Q: The target is a polymerase nucleotidyl transferase domain-containing protein from Desulfuromonadales.

Target sequence: MPLSAGDRALALELKERLAGLGELVEFRVFGPRLRGDEARDMDVWAVFATVDGTLQMQVDAACIAVGFENGVTLCPLISSQNEASSPDAPPIVQKIRSEGVQI

Starting nanobody, numbered sequentially: QVQLQESGGGLVQAGGSLRLSCAASERTDSIKAMGWFRQGPGKEREFAAAINWSGGSTYYADSVKGRFTISRDNDKNTVYLQMNSLKPDDTAVYYCAAITLPITTTKFDPDYFSYWGQGTQVTVSS

Modelled complex:
């Protein structure tokens, strides 16, 4: 299901913030917002070239800040490029690539 | 290929305790945390507890906080779930699971977990 214009704008704002933290190679919205539900949560998947503990904390902080400014709970799932392409990547990765909206 | 093997399930009276174990056949760099889900009769599989492999941070579902304690032995690639003050509502098949993506929230959906054990039955009699 397509994202609303407002949700797309919010996702783009978050994407721009995250791109300032590391090399962002893929960014998708997934989960309840795509199903047209009135959910307070927006789930996003952010794939960076590499991921360390500092980047994880920075992404969490950005999601809190942007979410607070917009009245939405932003729930990030973060992967490195290697983790996202790994044979042992969890089922959610396949679901996001097939059903998620690339921003 | 990681295989997870649970043990320690059984029948226990309400108020009792059980300790579950889950041994991983190997630890790979891809495993970030291990934990436990449970599925009661007629219910969906739900998160119970998890522990990060690095740093040892723990997470619990509200329904088990204060009663369950998750711990790990990194040398044996094993996690433990100490379950105290058991209630009939704790009756379920308990599944060990391993996550291969960094934990950035406390949101633990089964689709985030790459490896699963076969499950061990815990039955709490009233």
């Amino acid at each position: 299901m397509p994202l609303s214009a407002g949700d797309r704008a919010l996702a783009l704002e978050l994407k721009e913030r995250l791109a300032g933290l590391g090399e962002l190679v893929e960014f998708r919205v997934f989960g309840p917002r795509l199903r047209g539900d009135e959910a307070r949560d927006m789930d996003v998947w952010a794939v960076f070239a590499t991921v360390d503990g500092t980047l994880q904390m920075q992404v969490d902080a950005a999601c809190i800040a942007v979410g607070f400014e917009n009245g939405v709970t932003l729930c990030p799932l973060i992967s490195s490029q290697n983790e996202a392409s790994s044979p042992d990547a969890p089922p959610i990765v396949q679901k996001i690539r097939s059903e998620g909206v690339q921003i | 290929q990681v295989q997870l093997q649970e043990s320690g399930g059984g029948l226990v009276q309400a108020g009792g305790s059980l300790r579950l174990s889950c041994a991983a056949s190997e630890r790979t760099d891809s495993i970030k945390a291990m934990g436990w889900f449970r599925q009661g009769p007629g219910k969906e599989r739900e998160f119970a507890a998890a522990i990060n492999w690095s740093g040892g941070s723990t997470y619990y579902a509200d329904s088990v906080k204060g009663r369950f304690t998750i711990s790990r032995d990194n040398d044996k690639n094993t996690v433990y779930l100490q379950m105290n003050s058991l209630k009939p509502d704790d009756t379920a098949v308990y599944y060990c699971a391993a996550i291969t993506l960094p934990i950035t929230t406390t949101k633990f959906d089964p689709d985030y977990f790459s490896y699963w054990g076969q499950g061990t039955q815990v039955t709490v009699s009233s």

A: All structures and binding outcomes here come from computation, not measurement.

Q: What happens with the replacements T104Y and D111L in the binder's CDR3 loop?

A: The pair is predicted to bind worse, with no reliable placement on the target. Thr104 originally hydrogen-bonds to the backbone of target Pro76, while Asp111 forms a salt bridge with target Lys95. Leucine cannot supply that charge, though either replacement could be responsible.

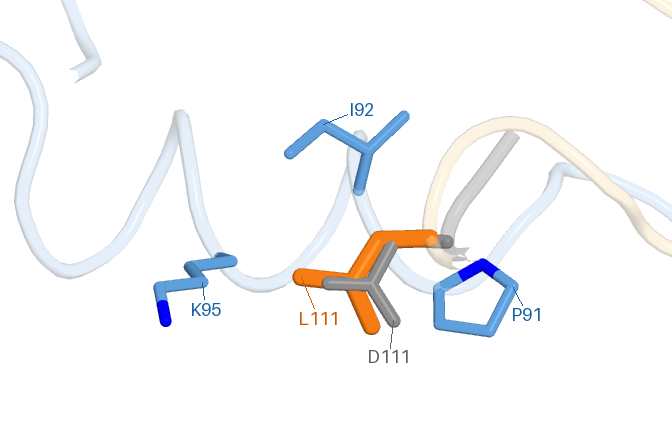
D111L near target Pro91, Ile92 and Lys95, with the old side chain gray, the new one orange and target residues blue. Here and below, any dashes link polar atoms that lie close in one sampled model; some don't hold up in repeat predictions, and the text doesn't count them.

Q: And T105S, next along the loop?

A: Predicted binding is far worse, and the binder's position becomes uncertain. Thr105 only grazes target Pro76, so the contacts don't explain why losing a methyl group costs so much.

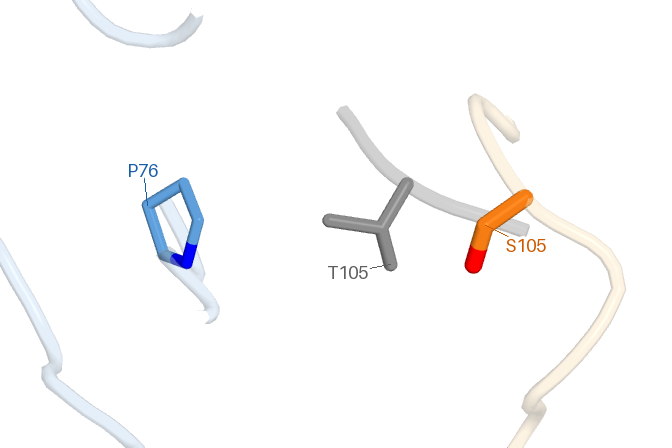
T105S laid onto the earlier pose, beside target Pro76.

Q: What does Y112E do in CDR3?

A: It is predicted to bind far worse, leaving no dependable pose. Tyr112 rests against target Leu77 and Ile92, and a charged glutamate probably suits that hydrophobic patch poorly.

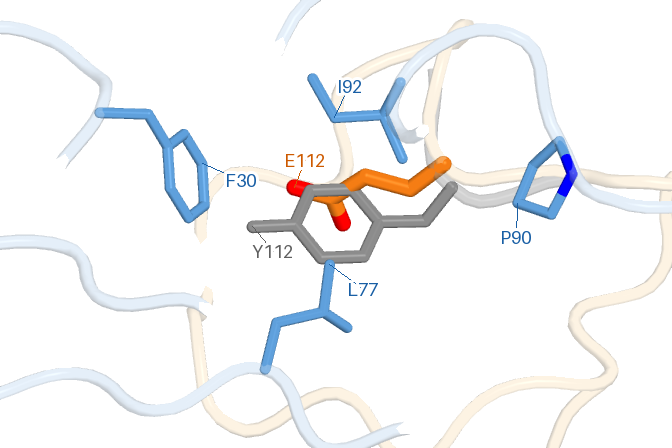
Y112E among target Phe30, Leu77, Pro90 and Ile92.

Q: How about L101G, also in CDR3?

A: The prediction is worse binding, without a settled pose. Leu101 lies against target Leu77 and Pro90. Glycine removes that nonpolar side chain and may also loosen the loop.

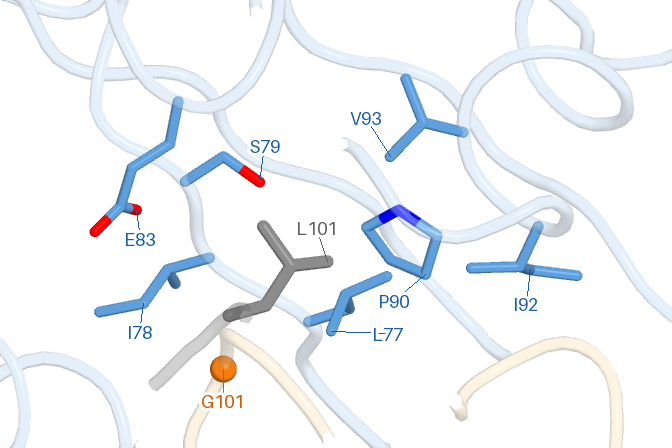
L101G near target Leu77, Glu83 and Pro90.

Q: The next step combines A33N in CDR1 with P102Y in CDR3.

A: This design is predicted to bind far better and becomes the baseline. Pro102 contacts just target Gln56, whereas Tyr102 reaches Val51, Asp52, Gly53 and Gln56 and hydrogen-bonds to Gly53's backbone. It also pairs backbone to backbone with target Ile78, plausibly helped by an amide hydrogen that proline lacks.

Binder residue 33 makes no lasting contact before or after, but this step cannot divide the credit. Elsewhere, binder Leu101, Ile103 and Thr104 gain packing, while Ser30, Lys32 and Thr100 lose polar contacts.

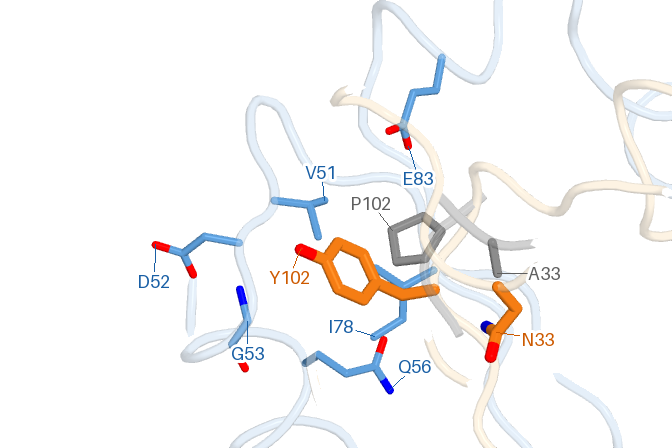
P102Y and A33N, with target Val51, Gly53, Gln56, Ile78 and Glu83.

Q: From there, what about Y102K with D111R?

A: Far worse binding is predicted, and no trustworthy pose emerges. Lysine gives up Tyr102's broad ring, and arginine puts a positive charge where Asp111 pairs with target Lys95. Both could hurt.

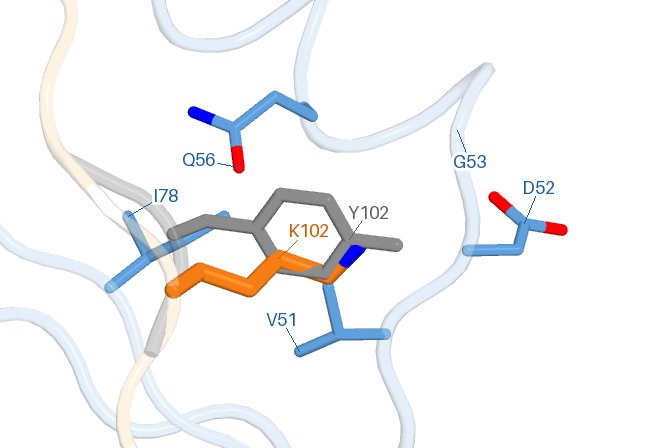
Y102K near target Val51, Asp52, Gly53, Gln56 and Ile78.

Q: And two CDR3 tyrosines, D111Y and S114Y?

A: These are predicted to bind far worse, with the binding position unresolved. They displace the acid facing target Lys95 and the small serine that hydrogen-bonds to target Asp88's backbone. Lost charge or added bulk may be to blame.

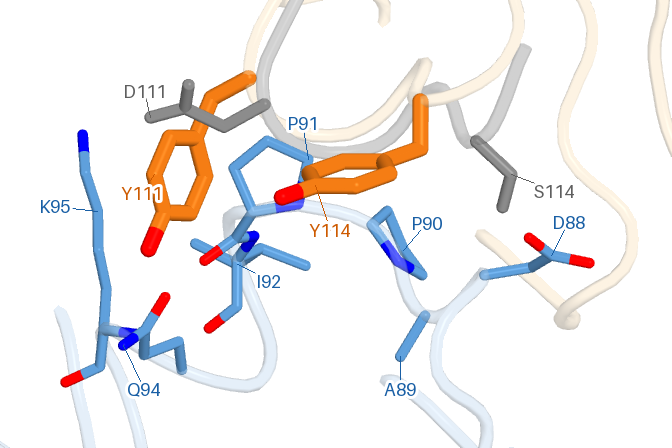
D111Y and S114Y laid onto the earlier pose, near target Asp88, Ile92 and Lys95.

Q: What does Y102I do alone?

A: It is predicted to bind worse. Isoleucine keeps the backbone bond with target Ile78 and contacts Gln56 and Ile78, but loses Val51, Asp52 and Gly53. Tyrosine's longer reach seems to matter beyond the backbone pairing.

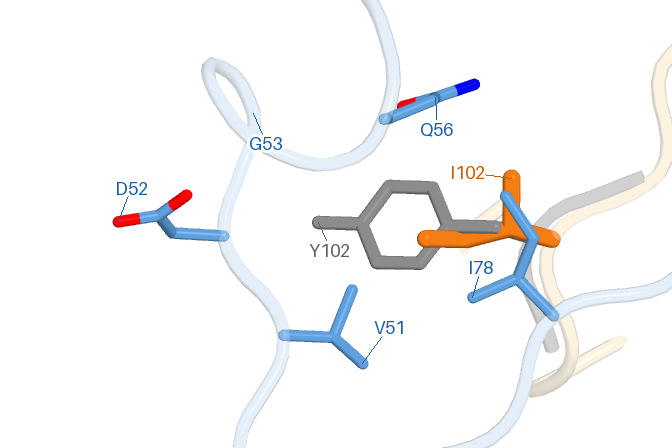
Y102I near target Val51, Gly53, Gln56 and Ile78.

Q: How do T100S and Y112V fare in CDR3?

A: Together they are predicted to bind far worse. Binder residue 100 merely brushes target Glu83 either way. Val112 still meets target Ile92 but loses Leu77, suggesting that this patch needs size as well as hydrophobicity, though the serine may contribute.

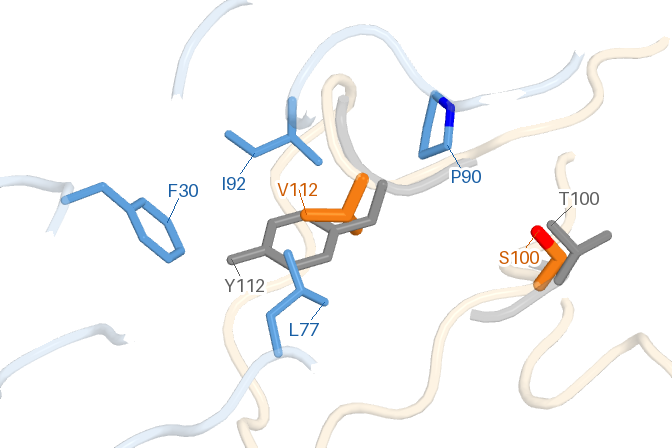
Y112V and T100S, with target Phe30, Leu77, Pro90 and Ile92.

Q: What about Y102L with T104M?

A: The modelled binding is worse. Like isoleucine, Leu102 keeps target Gln56 and Ile78 but loses Val51, Asp52 and Gly53. Met104 adds target Gln56 and Ile78 to threonine's contacts with Asp60 and Pro76, but drops the hydrogen bond to Pro76. Wider packing there does not rescue the pair.

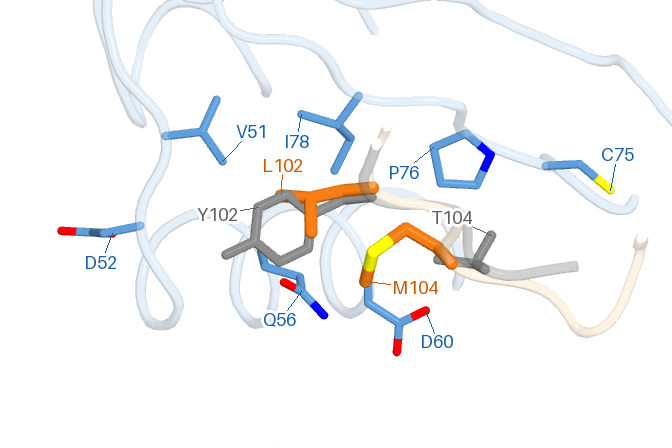
Y102L and T104M near target Val51, Gln56, Asp60, Pro76 and Ile78.

Q: And L101V with T104D?

A: That combination is predicted to bind far worse. The shorter Val101 retains target Leu77 and Pro90 but loses Glu83. Asp104 hardly reaches target Pro76, losing threonine's packing and hydrogen bond, and nearby target Asp60 may repel it.

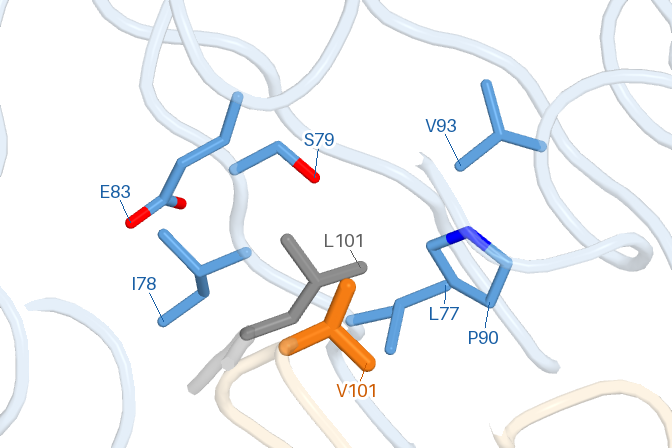
L101V near target Leu77, Glu83 and Pro90.

Q: What comes of the neighbouring replacements I103A and T104H?

A: They are predicted to bind better, and both enter the baseline. Ala103 contacts target Leu77 as isoleucine does. His104 gives up target Asp60 but stays against Pro76, now with a backbone-to-backbone hydrogen bond.

Binder Tyr102 gains a hydrogen bond to target Asp60 and loses Val51, while binder Lys107 loses its salt bridge to target Asp41. The loop may sit better along the target's strand, but neither replacement is tested alone.

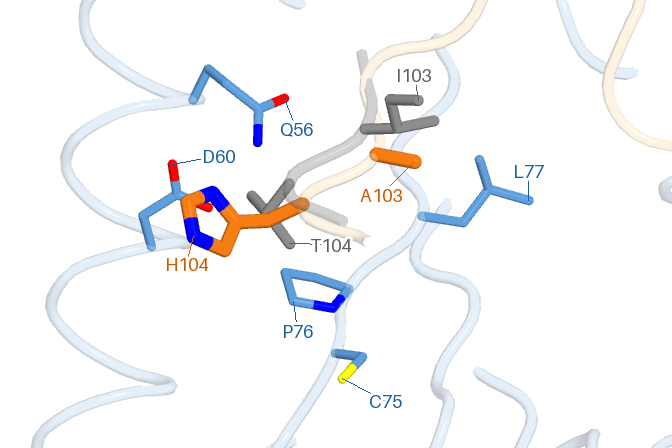
T104H and I103A near target Gln56, Asp60, Cys75, Pro76 and Leu77.

Q: What does S114K do in CDR3?

A: Predicted binding becomes far worse. Ser114 sits at the fringe of target Asp88 and Pro90. Lysine presses against both, but binder Tyr115 loses its hydrogen bond and packing with Asp88. The longer side chain may crowd out its neighbour, despite a charge that complements the aspartate.

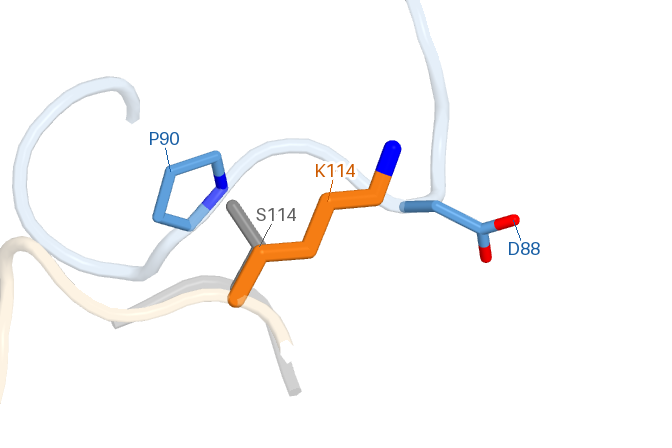
S114K beside target Asp88 and Pro90.

Q: And Y102S?

A: It is predicted to bind far worse. Serine touches target Val51 and hydrogen-bonds to Glu83, but loses Gln56, Asp60 and the pairing with Ile78. Binder His104 also loses its backbone bond with target Pro76, suggesting that a large residue at 102 helps hold the loop in register.

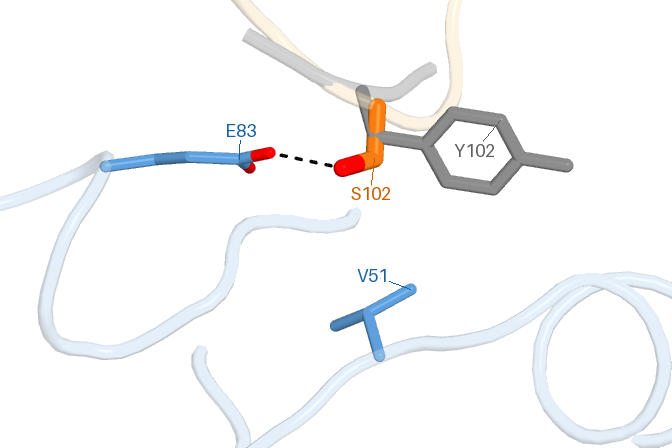
Y102S with the earlier binder laid onto the new pose, near target Val51 and Glu83.

Q: What about I99R, at the start of CDR3?

A: Better binding is predicted, so Arg99 joins the baseline. Neither side chain makes a persistent target contact, so the effect is presumably indirect. Binder Leu101 gains target Ser79, His104 gains Cys75, and Tyr102 regains Val51 while losing its hydrogen bond to Asp60.

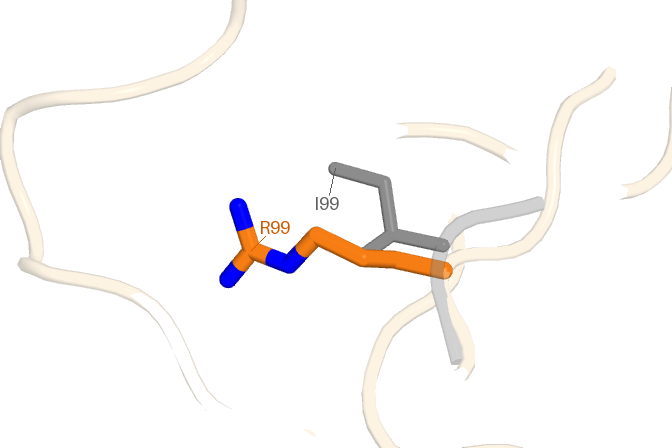
I99R, with no target residue close enough to show.

Q: And T100V beside it?

A: Predicted binding is about the same, and the baseline keeps threonine. Both side chains only skim target Glu83, Asp88 and Pro90, so the hydroxyl appears to matter little.

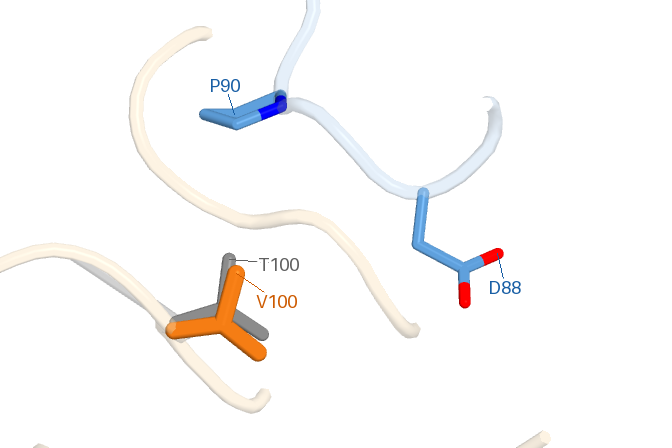
T100V near target Asp88 and Pro90.

Q: Which design comes out best overall?

A: The one carrying A33N, I99R, P102Y, I103A and T104H. It is predicted to bind far better than the start, and its modelled interface is well defined.

Final sequence: QVQLQESGGGLVQAGGSLRLSCAASERTDSIKNMGWFRQGPGKEREFAAAINWSGGSTYYADSVKGRFTISRDNDKNTVYLQMNSLKPDDTAVYYCAARTLYAHTTKFDPDYFSYWGQGTQVTVSS

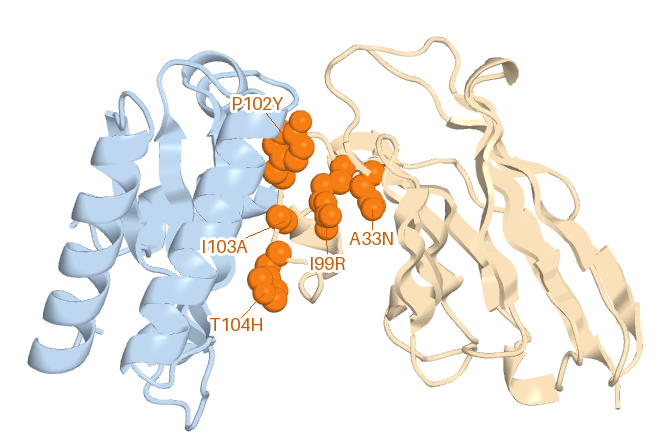
The final complex, with the target pale blue, the binder pale orange and side chains changed from the start as orange spheres.

Q: What does this target want from a binder?

A: The predictions favor a CDR3 whose backbone pairs with target Pro76, Ile78 and Ile92. Tyrosine is the best residue tried at binder position 102, reaching target Val51 and Gln56. Leu101 and Tyr112 cover the hydrophobic patch of target Leu77, Pro90 and Ile92. Ala103 with His104 is favored as a pair, and Arg99 seems to help indirectly.

Around this core, binder Lys32 pairs with target Glu83, Lys107 with Asp41 and Asp43, and Asp111 with Lys95. Every design replacing Asp111 fares worse, though each also carries another replacement. Binder Ser114 and Tyr115 hydrogen-bond to target Asp88.

The predictions argue against shrinking binder residues 101, 102 or 112, putting an acid at 112, swapping Thr105 for serine, or adding bulk at 114.